# Side-chain swaps in a minibinder against a DUF4105 domain-containing protein

The target is a DUF4105 domain-containing protein from Pseudomonadota, and the sequence used may represent a single domain. Its binding site spans helices and loops, combining exposed aliphatic side chains and several glycines with a polar stretch of asparagine, glutamine, lysine and arginine.

Target sequence: MPDRSIVFAGDKVALIVRGKTSAKHSPGNLAQHADCVRSNGSPVGYFGAPGEGSAYLTSAVLIGIRGEVYDLDGFKKNRPYYIDAKVARGYGTVSTALVVRVPGSQAERFDDYWSRLSADPSTFRLLGKNCSTRASGAFRHAGILAAGIPGLDTPNNLYKQLVRQRRDLCESYSGYIGFTTAGGNATMVVEDP

Starting minibinder, 86 residues: SLLEFLKRLKERIRKSNMPSEAKAVLIAILEYMIRTAESYPKYAKNASDDEYEEVRDLYEDFVEYVVEVAKFVVKAYRKHRRRRRR

Modelled complex:
């Protein structure tokens, strides 16, 4: 299987839609998740603290639960199939990464959004403050997305919005996604399914 | 209109005899949908033709997503009620 390696050198950022198997595939609404890749190639994602049951669901909808931001170490501990292509292949976890070329100022604002959210993850809400609304917020804060309506951001909607607005400045990669690290910059590897 | 339909459905659920916790969650979902629908004309008023088509397509997927969340909630509360009776 041919691998693609994408080097992030401050010139690009990315959206990853977990469960999206190709650029044109529309994944099921409950079978998708949105993560990002910072301009240095480090993966980042927004999650709600784990829980189950009706009380947890009530909190997640009505008032919020504790939010968490995963960096590479958080992914290694909790979601290795999101950052290790071999583990992703074993689980059958196919994702689509949309890589967006951006000027340095937009890259800096994108990364700043994630740094601020990491320092204060706030509350996670199933509607309006979830993985995709935070990812959308990062792209809007950076000026990469010119428009957006709160609450319309599902992972696949965000993907479609970016493709429409960035056109030739973005490129899609689908497969088993992994990350390797070197000197503070990570390389995203995409293995064909 | 969709906005009028959502407001009427919210009121019908408010007046219903379903359990208070389930009612509160469903009303919160409907209020979210109503706020989102109310913001749509404001966005569309200032949008270019391309932006308007973009928002319309995204809105269709949003409605589907929110419906799936509502179905998930209903299933969770039905399962919870059965377990509490044991």
């Amino acid at each position: 299987m041919p691998d693609r390696s994408i080097v992030f050198a401050g010139d690009k950022v990315a959206l990853i839609v977990r469960g999206k198997t190709s650029a044109k595939h529309s994944p099921g609404n409950l079978a998708q998740h949105a993560d990002c890749v910072r301009s240095n190639g480090s993966p980042v994602g927004y999650f709600g603290a784990p829980g189950e049951g009706s009380a947890y669901l009530t909190s997640a909808v009505l008032i919020g639960i504790r939010g968490e931001v995963y960096d590479l170490d958080g992914f290694k501990k909790n979601r290795p199939y999101y950052i290790d292509a071999k583990v992703a292949r074993g689980y059958g976890t196919v994702s689509t990464a949309l890589v967006v070329r951006v000027p340095g100022s937009q890259a800096e604002r994108f990364d700043d959004y994630w740094s601020r959210l990491s320092a204060d993850p706030s509350t996670f809400r199933l509607l309006g403050k979830n993985c995709s609304t935070r990812a959308s917020g990062a792209f809007r804060h950076a000026g990469i997305l010119a428009a957006g309506i709160p609450g319309l951001d599902t992972p696949n909607n965000l993907y479609k919005q970016l493709v429409r607005q960035r056109r030739d400045l973005c490129e899609s990669y689908s497969g088993y996604i992994g990350f390797t690290t070197a000197g503070g910059n990570a390389t995203m590897v995409v293995e064909d399914p | 209109s969709l906005l009028e339909f959502l407001k009427r459905l919210k009121e019908r659920i408010r007046k219903s005899n379903m359990p208070s916790e389930a009612k509160a969650v469903l009303i919160a979902i409907l209020e979210y949908m109503i706020r989102t629908a109310e913001s749509y004309p404001k966005y569309a008023k200032n949008a270019s033709d391309d932006e308007y088509e973009e928002v319309r397509d995204l809105y269709e997927d949003f409605v589907e997503y929110v419906v799936e969340v509502a179905k998930f909630v209903v299933k969770a509360y039905r399962k919870h009620r059965r377990r509490r009776r044991r």

All structures and changes in binding described here are computational predictions, and none has been checked by experiment. Each mutant is built on the best design so far, called the parent sequence, and every swap is in the binder.

(1) The swaps p.Asp61Glu and p.Glu68Tyr both lie in helix 3, where Asp61 forms a salt bridge with target Lys160 and Glu68 rests against target Asn29 and Leu30. Per the model, binding moves neither up nor down, and the parent sequence is kept. Glu61 preserves the salt bridge, hydrogen-bonds to target Asn156 and touches target Asn157, while Tyr68 has the same neighbours as the glutamate. Both seem largely to take over existing roles.

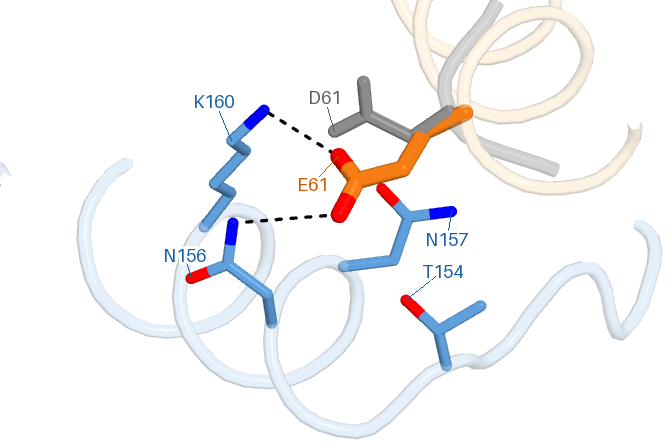
The p.Asp61Glu swap near target Asn156, Asn157 and Lys160, with the old side chain in gray, the new one in orange and target residues in blue. Dashes in these pictures mark polar contacts in a single prediction; the description keeps to bonds found in a majority of the models.

(2) This mutant pairs p.Asp61Leu with p.Phe62His in helix 3, replacing the partner of target Lys160 and a ring that lies on target Gly151 and Leu152. The predicted call is no effect on binding, so neither swap is retained. The binder shifts position, with Leu61 against target Asn157 and Lys160, and His62 against target Leu152. The salt bridge at position 61 appears dispensable, at least in this combination.

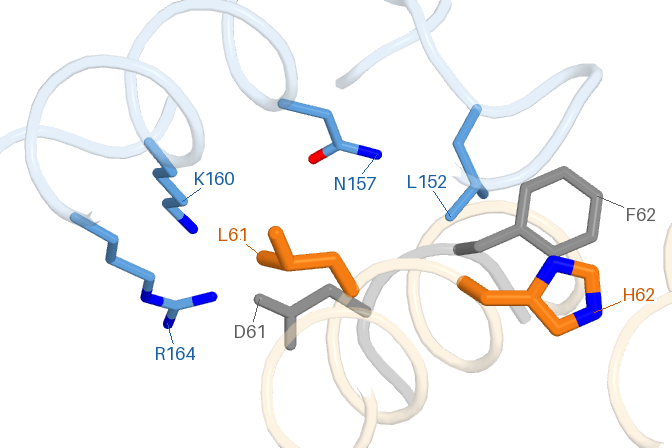
The p.Asp61Leu and p.Phe62His swaps near target Leu152, Asn157 and Lys160, with the old binder overlaid on the new pose.

(3) The swaps p.Glu54Ile and p.Tyr65Lys also fall in helix 3. Glu54 contacts target Arg164, while Tyr65 touches target Asn29 and Thr154 and hydrogen-bonds to the backbone of target Leu126. Placed in the parent sequence, the pair shifts predicted binding unfavorably and is dropped. No reliable bound structure emerges. A flexible, charged lysine may be a poor substitute for the tyrosine ring, but the effects of the two swaps cannot be separated.

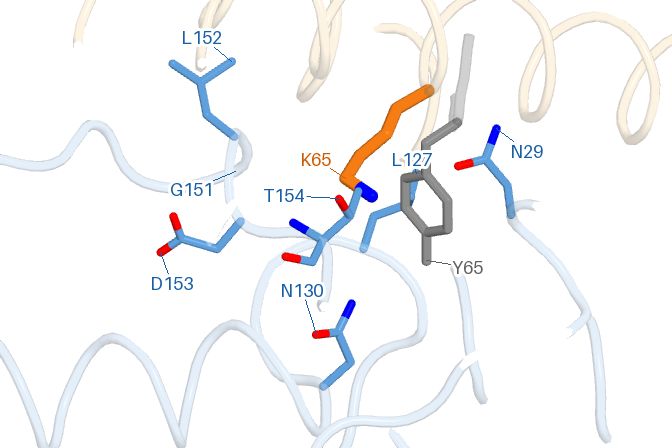
The p.Tyr65Lys swap overlaid on the parent pose, near target Asn29, Leu127, Leu152 and Thr154.

(4) Here p.Tyr43Val in helix 2 accompanies p.Asp61Leu in helix 3. Tyr43 leans on target Ile149, and Asp61 pairs with target Lys160. In this model, the swaps appear to leave the binder worse at binding, and the parent sequence stands. The mutant's placement on the target is uncertain. Because Leu61 is tolerated in mutant 2, suspicion falls on valine being too short to reach target Ile149, although that swap is not tested alone.

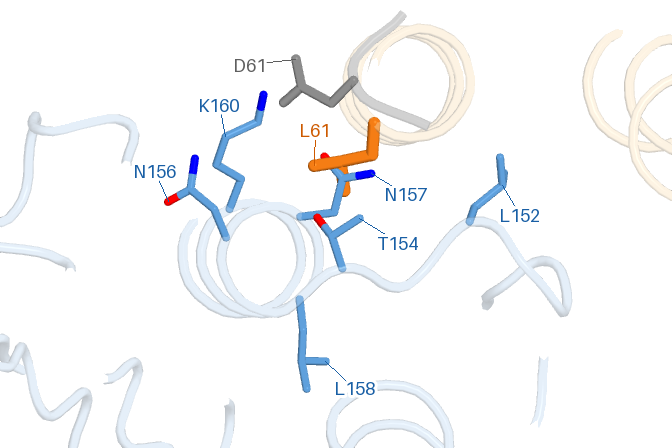
The p.Asp61Leu swap overlaid on the parent pose, near target Asn156, Asn157 and Lys160.

(5) The swap p.Val73Glu changes a helix 3 residue that sits against target Leu57. It reduces predicted affinity and is discarded. The model settles on no dependable arrangement of the complex. A likely cause is the cost of stripping water from a carboxylate beside a nonpolar surface.

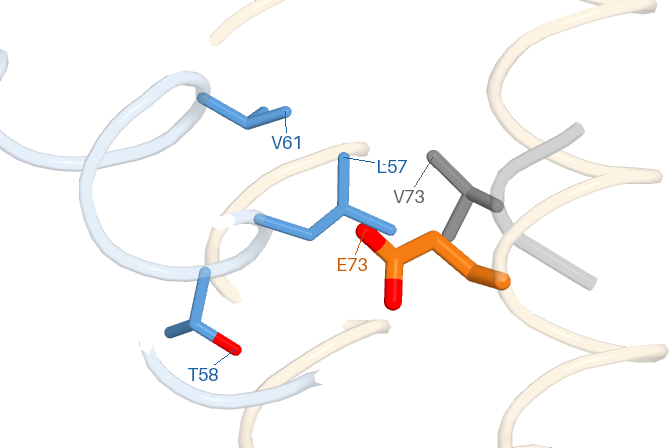
The p.Val73Glu swap overlaid on the parent pose, near target Leu57, Thr58 and Val61.

(6) The swap p.Val73Ile alters the same contact with target Leu57. Following this change, computed binding is unaltered, and valine stays. Ile73 only grazes target Val61. Together with mutant 5, this suggests that the position prefers a nonpolar side chain but gains nothing from an extra carbon.

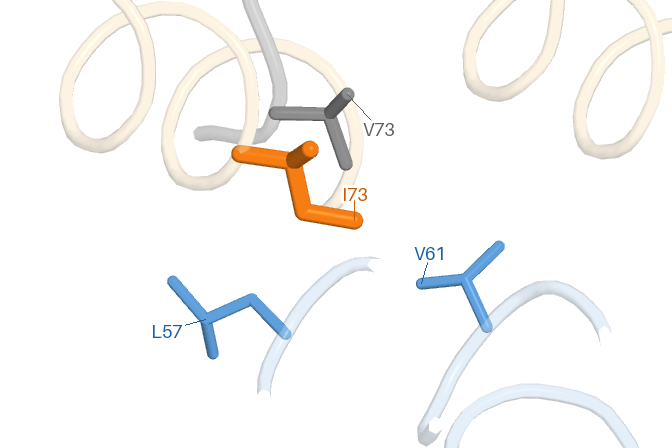
The p.Val73Ile swap with target Leu57 and Val61.

(7) The swap p.Glu54Phe replaces the helix 3 glutamate that lies against target Arg164. Per the model, binding moves upward, and this mutant becomes the parent sequence. Phe54 contacts target Lys160 and Gln161 as well as Arg164, although binder Tyr59 loses touch with target Leu152. Lysine, glutamine and arginine carry their polar ends on hydrocarbon stems, and a broad ring probably covers those stems better than glutamate does.

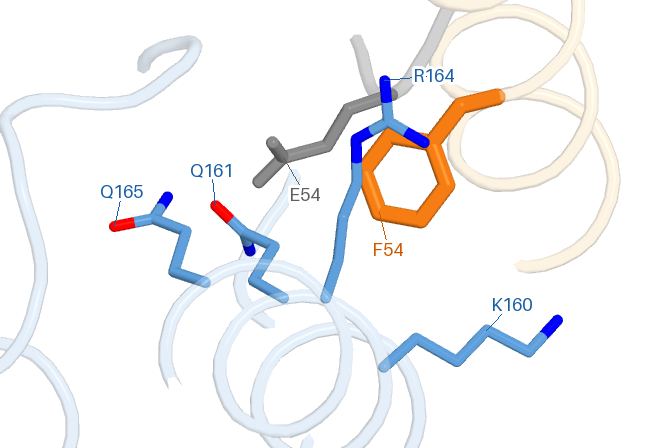
The p.Glu54Phe swap with target Lys160, Gln161, Arg164 and Gln165.

(8) In helix 2, p.Ser39Gln lengthens a residue that just brushes target Ile149 and Pro150. The prediction is that it does nothing to binding, so serine remains. Gln39 makes no lasting contact with the target, so its extra reach apparently goes unused.

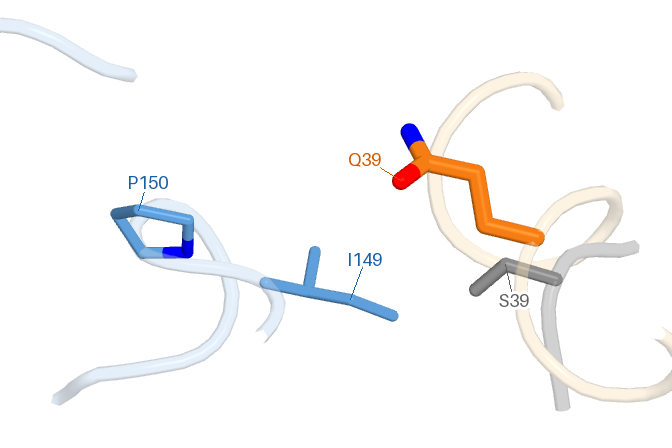
The p.Ser39Gln swap with target Ile149 and Pro150.

(9) The swap p.Asp50Tyr changes a helix 3 aspartate that, in the current parent sequence, forms a salt bridge with target Arg164. It shifts modelled binding unfavorably and is not carried forward. Tyr50 still lies against the arginine but cannot pair with its charge. Charge therefore seems to matter more than ring contact here, in contrast to position 54 one turn away.

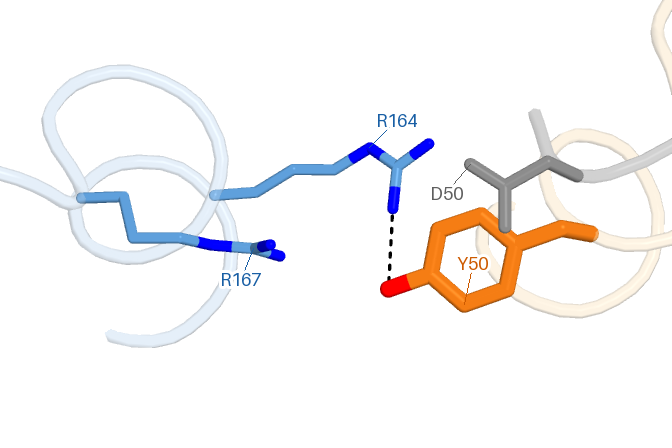
The p.Asp50Tyr swap with target Arg164 and Arg167.

(10) The swap p.Val69Ile enlarges a helix 3 residue in contact with target Leu126. In this model, the binder appears no better or worse for it, and valine is kept. Ile69 meets the same leucine and finds no new partner, which suggests that valine already supplies enough nonpolar surface.

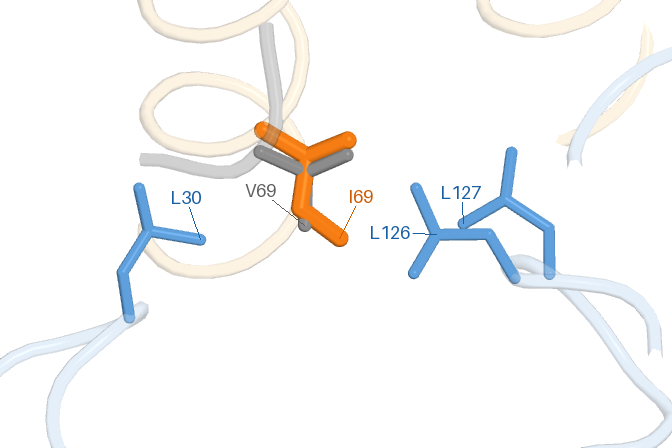
The p.Val69Ile swap with target Leu30, Leu126 and Leu127.

(11) Further along helix 3, p.Tyr77Trp replaces a residue that rests on target Ser54 and hydrogen-bonds to target Thr58. The swap is neutral with respect to predicted affinity and is set aside. Trp77 keeps the Ser54 contact but loses the hydrogen bond, while the backbone of binder Glu64 gains one to target Asn29. These changes may offset each other.

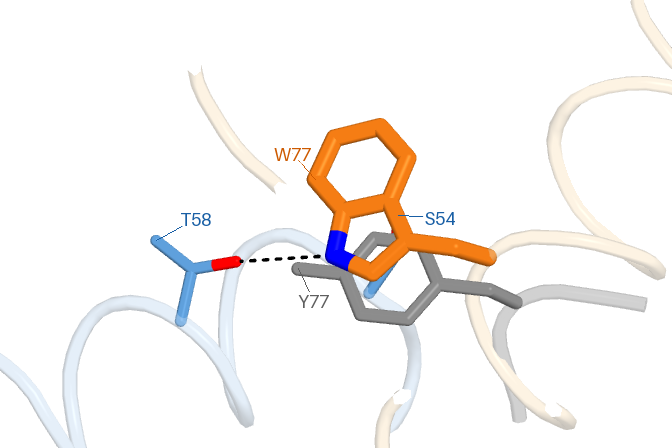
The p.Tyr77Trp swap with target Ser54 and Thr58.

(12) The swap p.Thr36Val lies in helix 2, where the threonine makes only marginal contact with target Pro150 and Gly151. Following the swap, computed binding is enhanced, and Val36 joins Phe54 in the parent sequence. Val36 settles against target Gly151, which binder Phe62 no longer contacts. Binder Leu58 and Tyr59 now reach target Leu152, and Tyr59 also meets target Ile149. Exchanging a hydroxyl for a methyl at nearly constant size plausibly lets this nonpolar loop fit more closely against both helices.

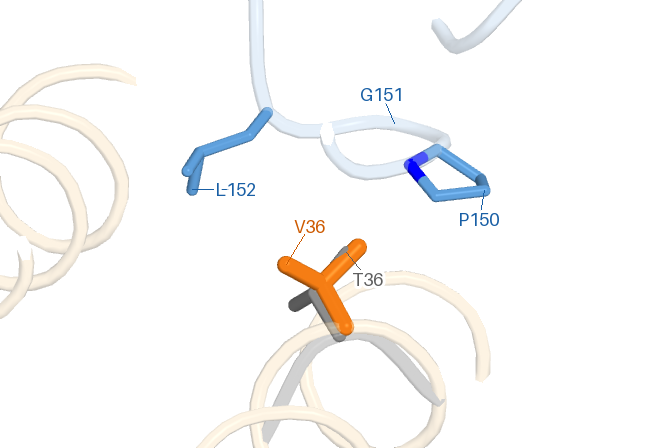
The p.Thr36Val swap with target Pro150, Gly151 and Leu152.

(13) The swap p.Ser39Ala removes the hydroxyl from a helix 2 residue that now lightly touches target Ile149. Per the model, binding moves downward, and serine is retained. Ala39 makes the same faint contact. Elsewhere, binder Glu51 loses a salt bridge to target Arg164, and other contacts are both lost and gained. Since glutamine is tolerated in mutant 8, the position may prefer a polar residue, but the local contacts do not explain the result.

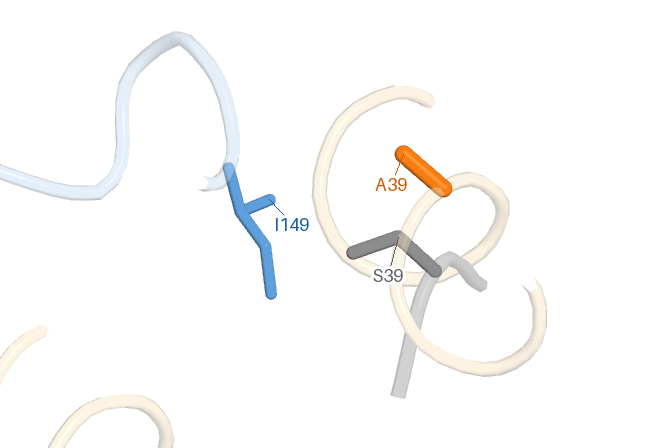
The p.Ser39Ala swap with target Ile149.

(14) The swaps p.Phe62Met and p.Tyr65His change two rings in helix 3. Phe62 contacts target Leu152, and Tyr65 contacts target Gln32 and Thr154. The predicted call is unchanged binding, so the parent sequence stands. Met62 spans target Leu152 and Thr154, while His65 keeps only Thr154. Methionine's nonpolar chain and histidine's ring probably preserve enough of the original packing.

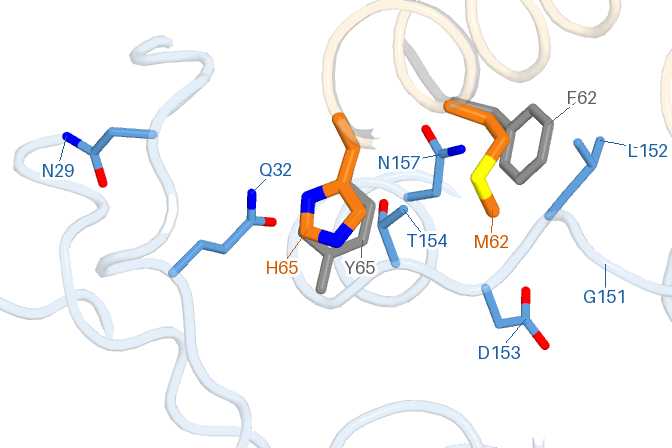
The p.Phe62Met and p.Tyr65His swaps with target Asn29, Gln32, Leu152 and Thr154.

(15) This mutant combines p.Leu58Gln and p.Glu68Gly in helix 3. Leu58 lies among target Leu152, Asn157, Lys160 and Gln161, with its backbone hydrogen-bonded to Asn157, and Glu68 touches target Asn29. The pair enhances predicted affinity, and both swaps are kept. Gln58 retains the backbone bond and adds hydrogen bonds to the backbone and side chain of target Asn157 and to target Gln161. Gly68 scarcely reaches Asn29, and binder Asp50 takes over from Glu51 in the salt bridge to target Arg164. Matching an amide to the target's amides is a plausible source of the gain, although neither swap is tested alone.

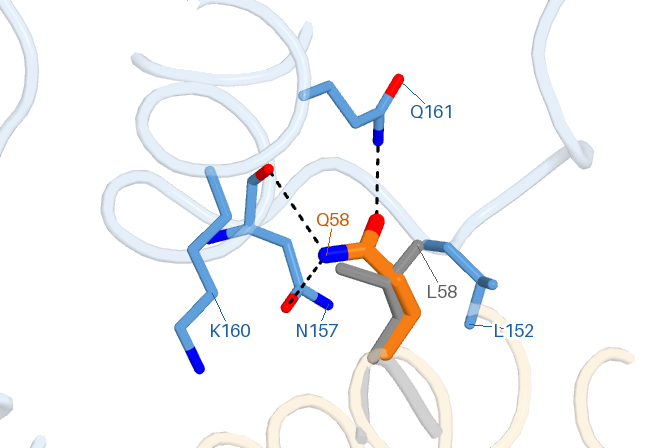
The p.Leu58Gln swap with target Leu152, Asn157, Lys160 and Gln161.

Mutant 15 is the best design overall. It carries p.Thr36Val, p.Glu54Phe, p.Leu58Gln and p.Glu68Gly, has a confidently modelled interface, and is predicted to bind far better than the starting design.

Final sequence: SLLEFLKRLKERIRKSNMPSEAKAVLIAILEYMIRVAESYPKYAKNASDDEYEFVRDQYEDFVEYVVGVAKFVVKAYRKHRRRRRR

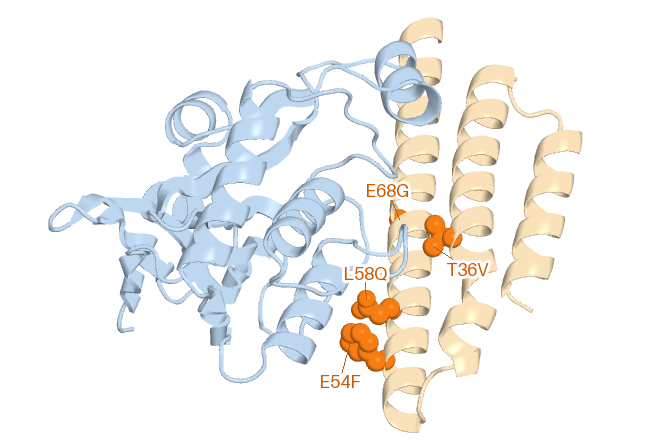
The whole final complex, with the target in pale blue, the binder in pale orange and side chains that differ from the start as orange spheres.

The predictions favor a binder that presents a mostly nonpolar face across two helices. In helix 2, Val25, Ile29 and Tyr32 cover the target around Val61 and Leu127, while Val36 and Tyr43 meet the target loop from Ile149 to Leu152, with valine preferred to threonine at position 36. In helix 3, Tyr59 and Phe62 share that loop, Tyr65 lies on target Thr154 and Pro155, and Val66, Val69, Phe72 and Val73 cover target leucines. Binder Glu21 and Tyr77 add hydrogen bonds to target Thr58.

Against the polar target helix from Asn156 to Arg164, the predictions favor mixed chemistry: an aromatic ring at binder position 54, an acid at 50 and probably a hydrogen-bonding amide at 58. Binder Asp57 and Asp61 pair with target Lys160, although position 61, like 62 and 68, can tolerate change. Extra bulk at 39, 69, 73 or 77 brings no expected benefit. The predictions argue against glutamate at 73, tyrosine at 50 and alanine at 39 and, less certainly because they come from paired swaps, against lysine at 65 and valine at 43.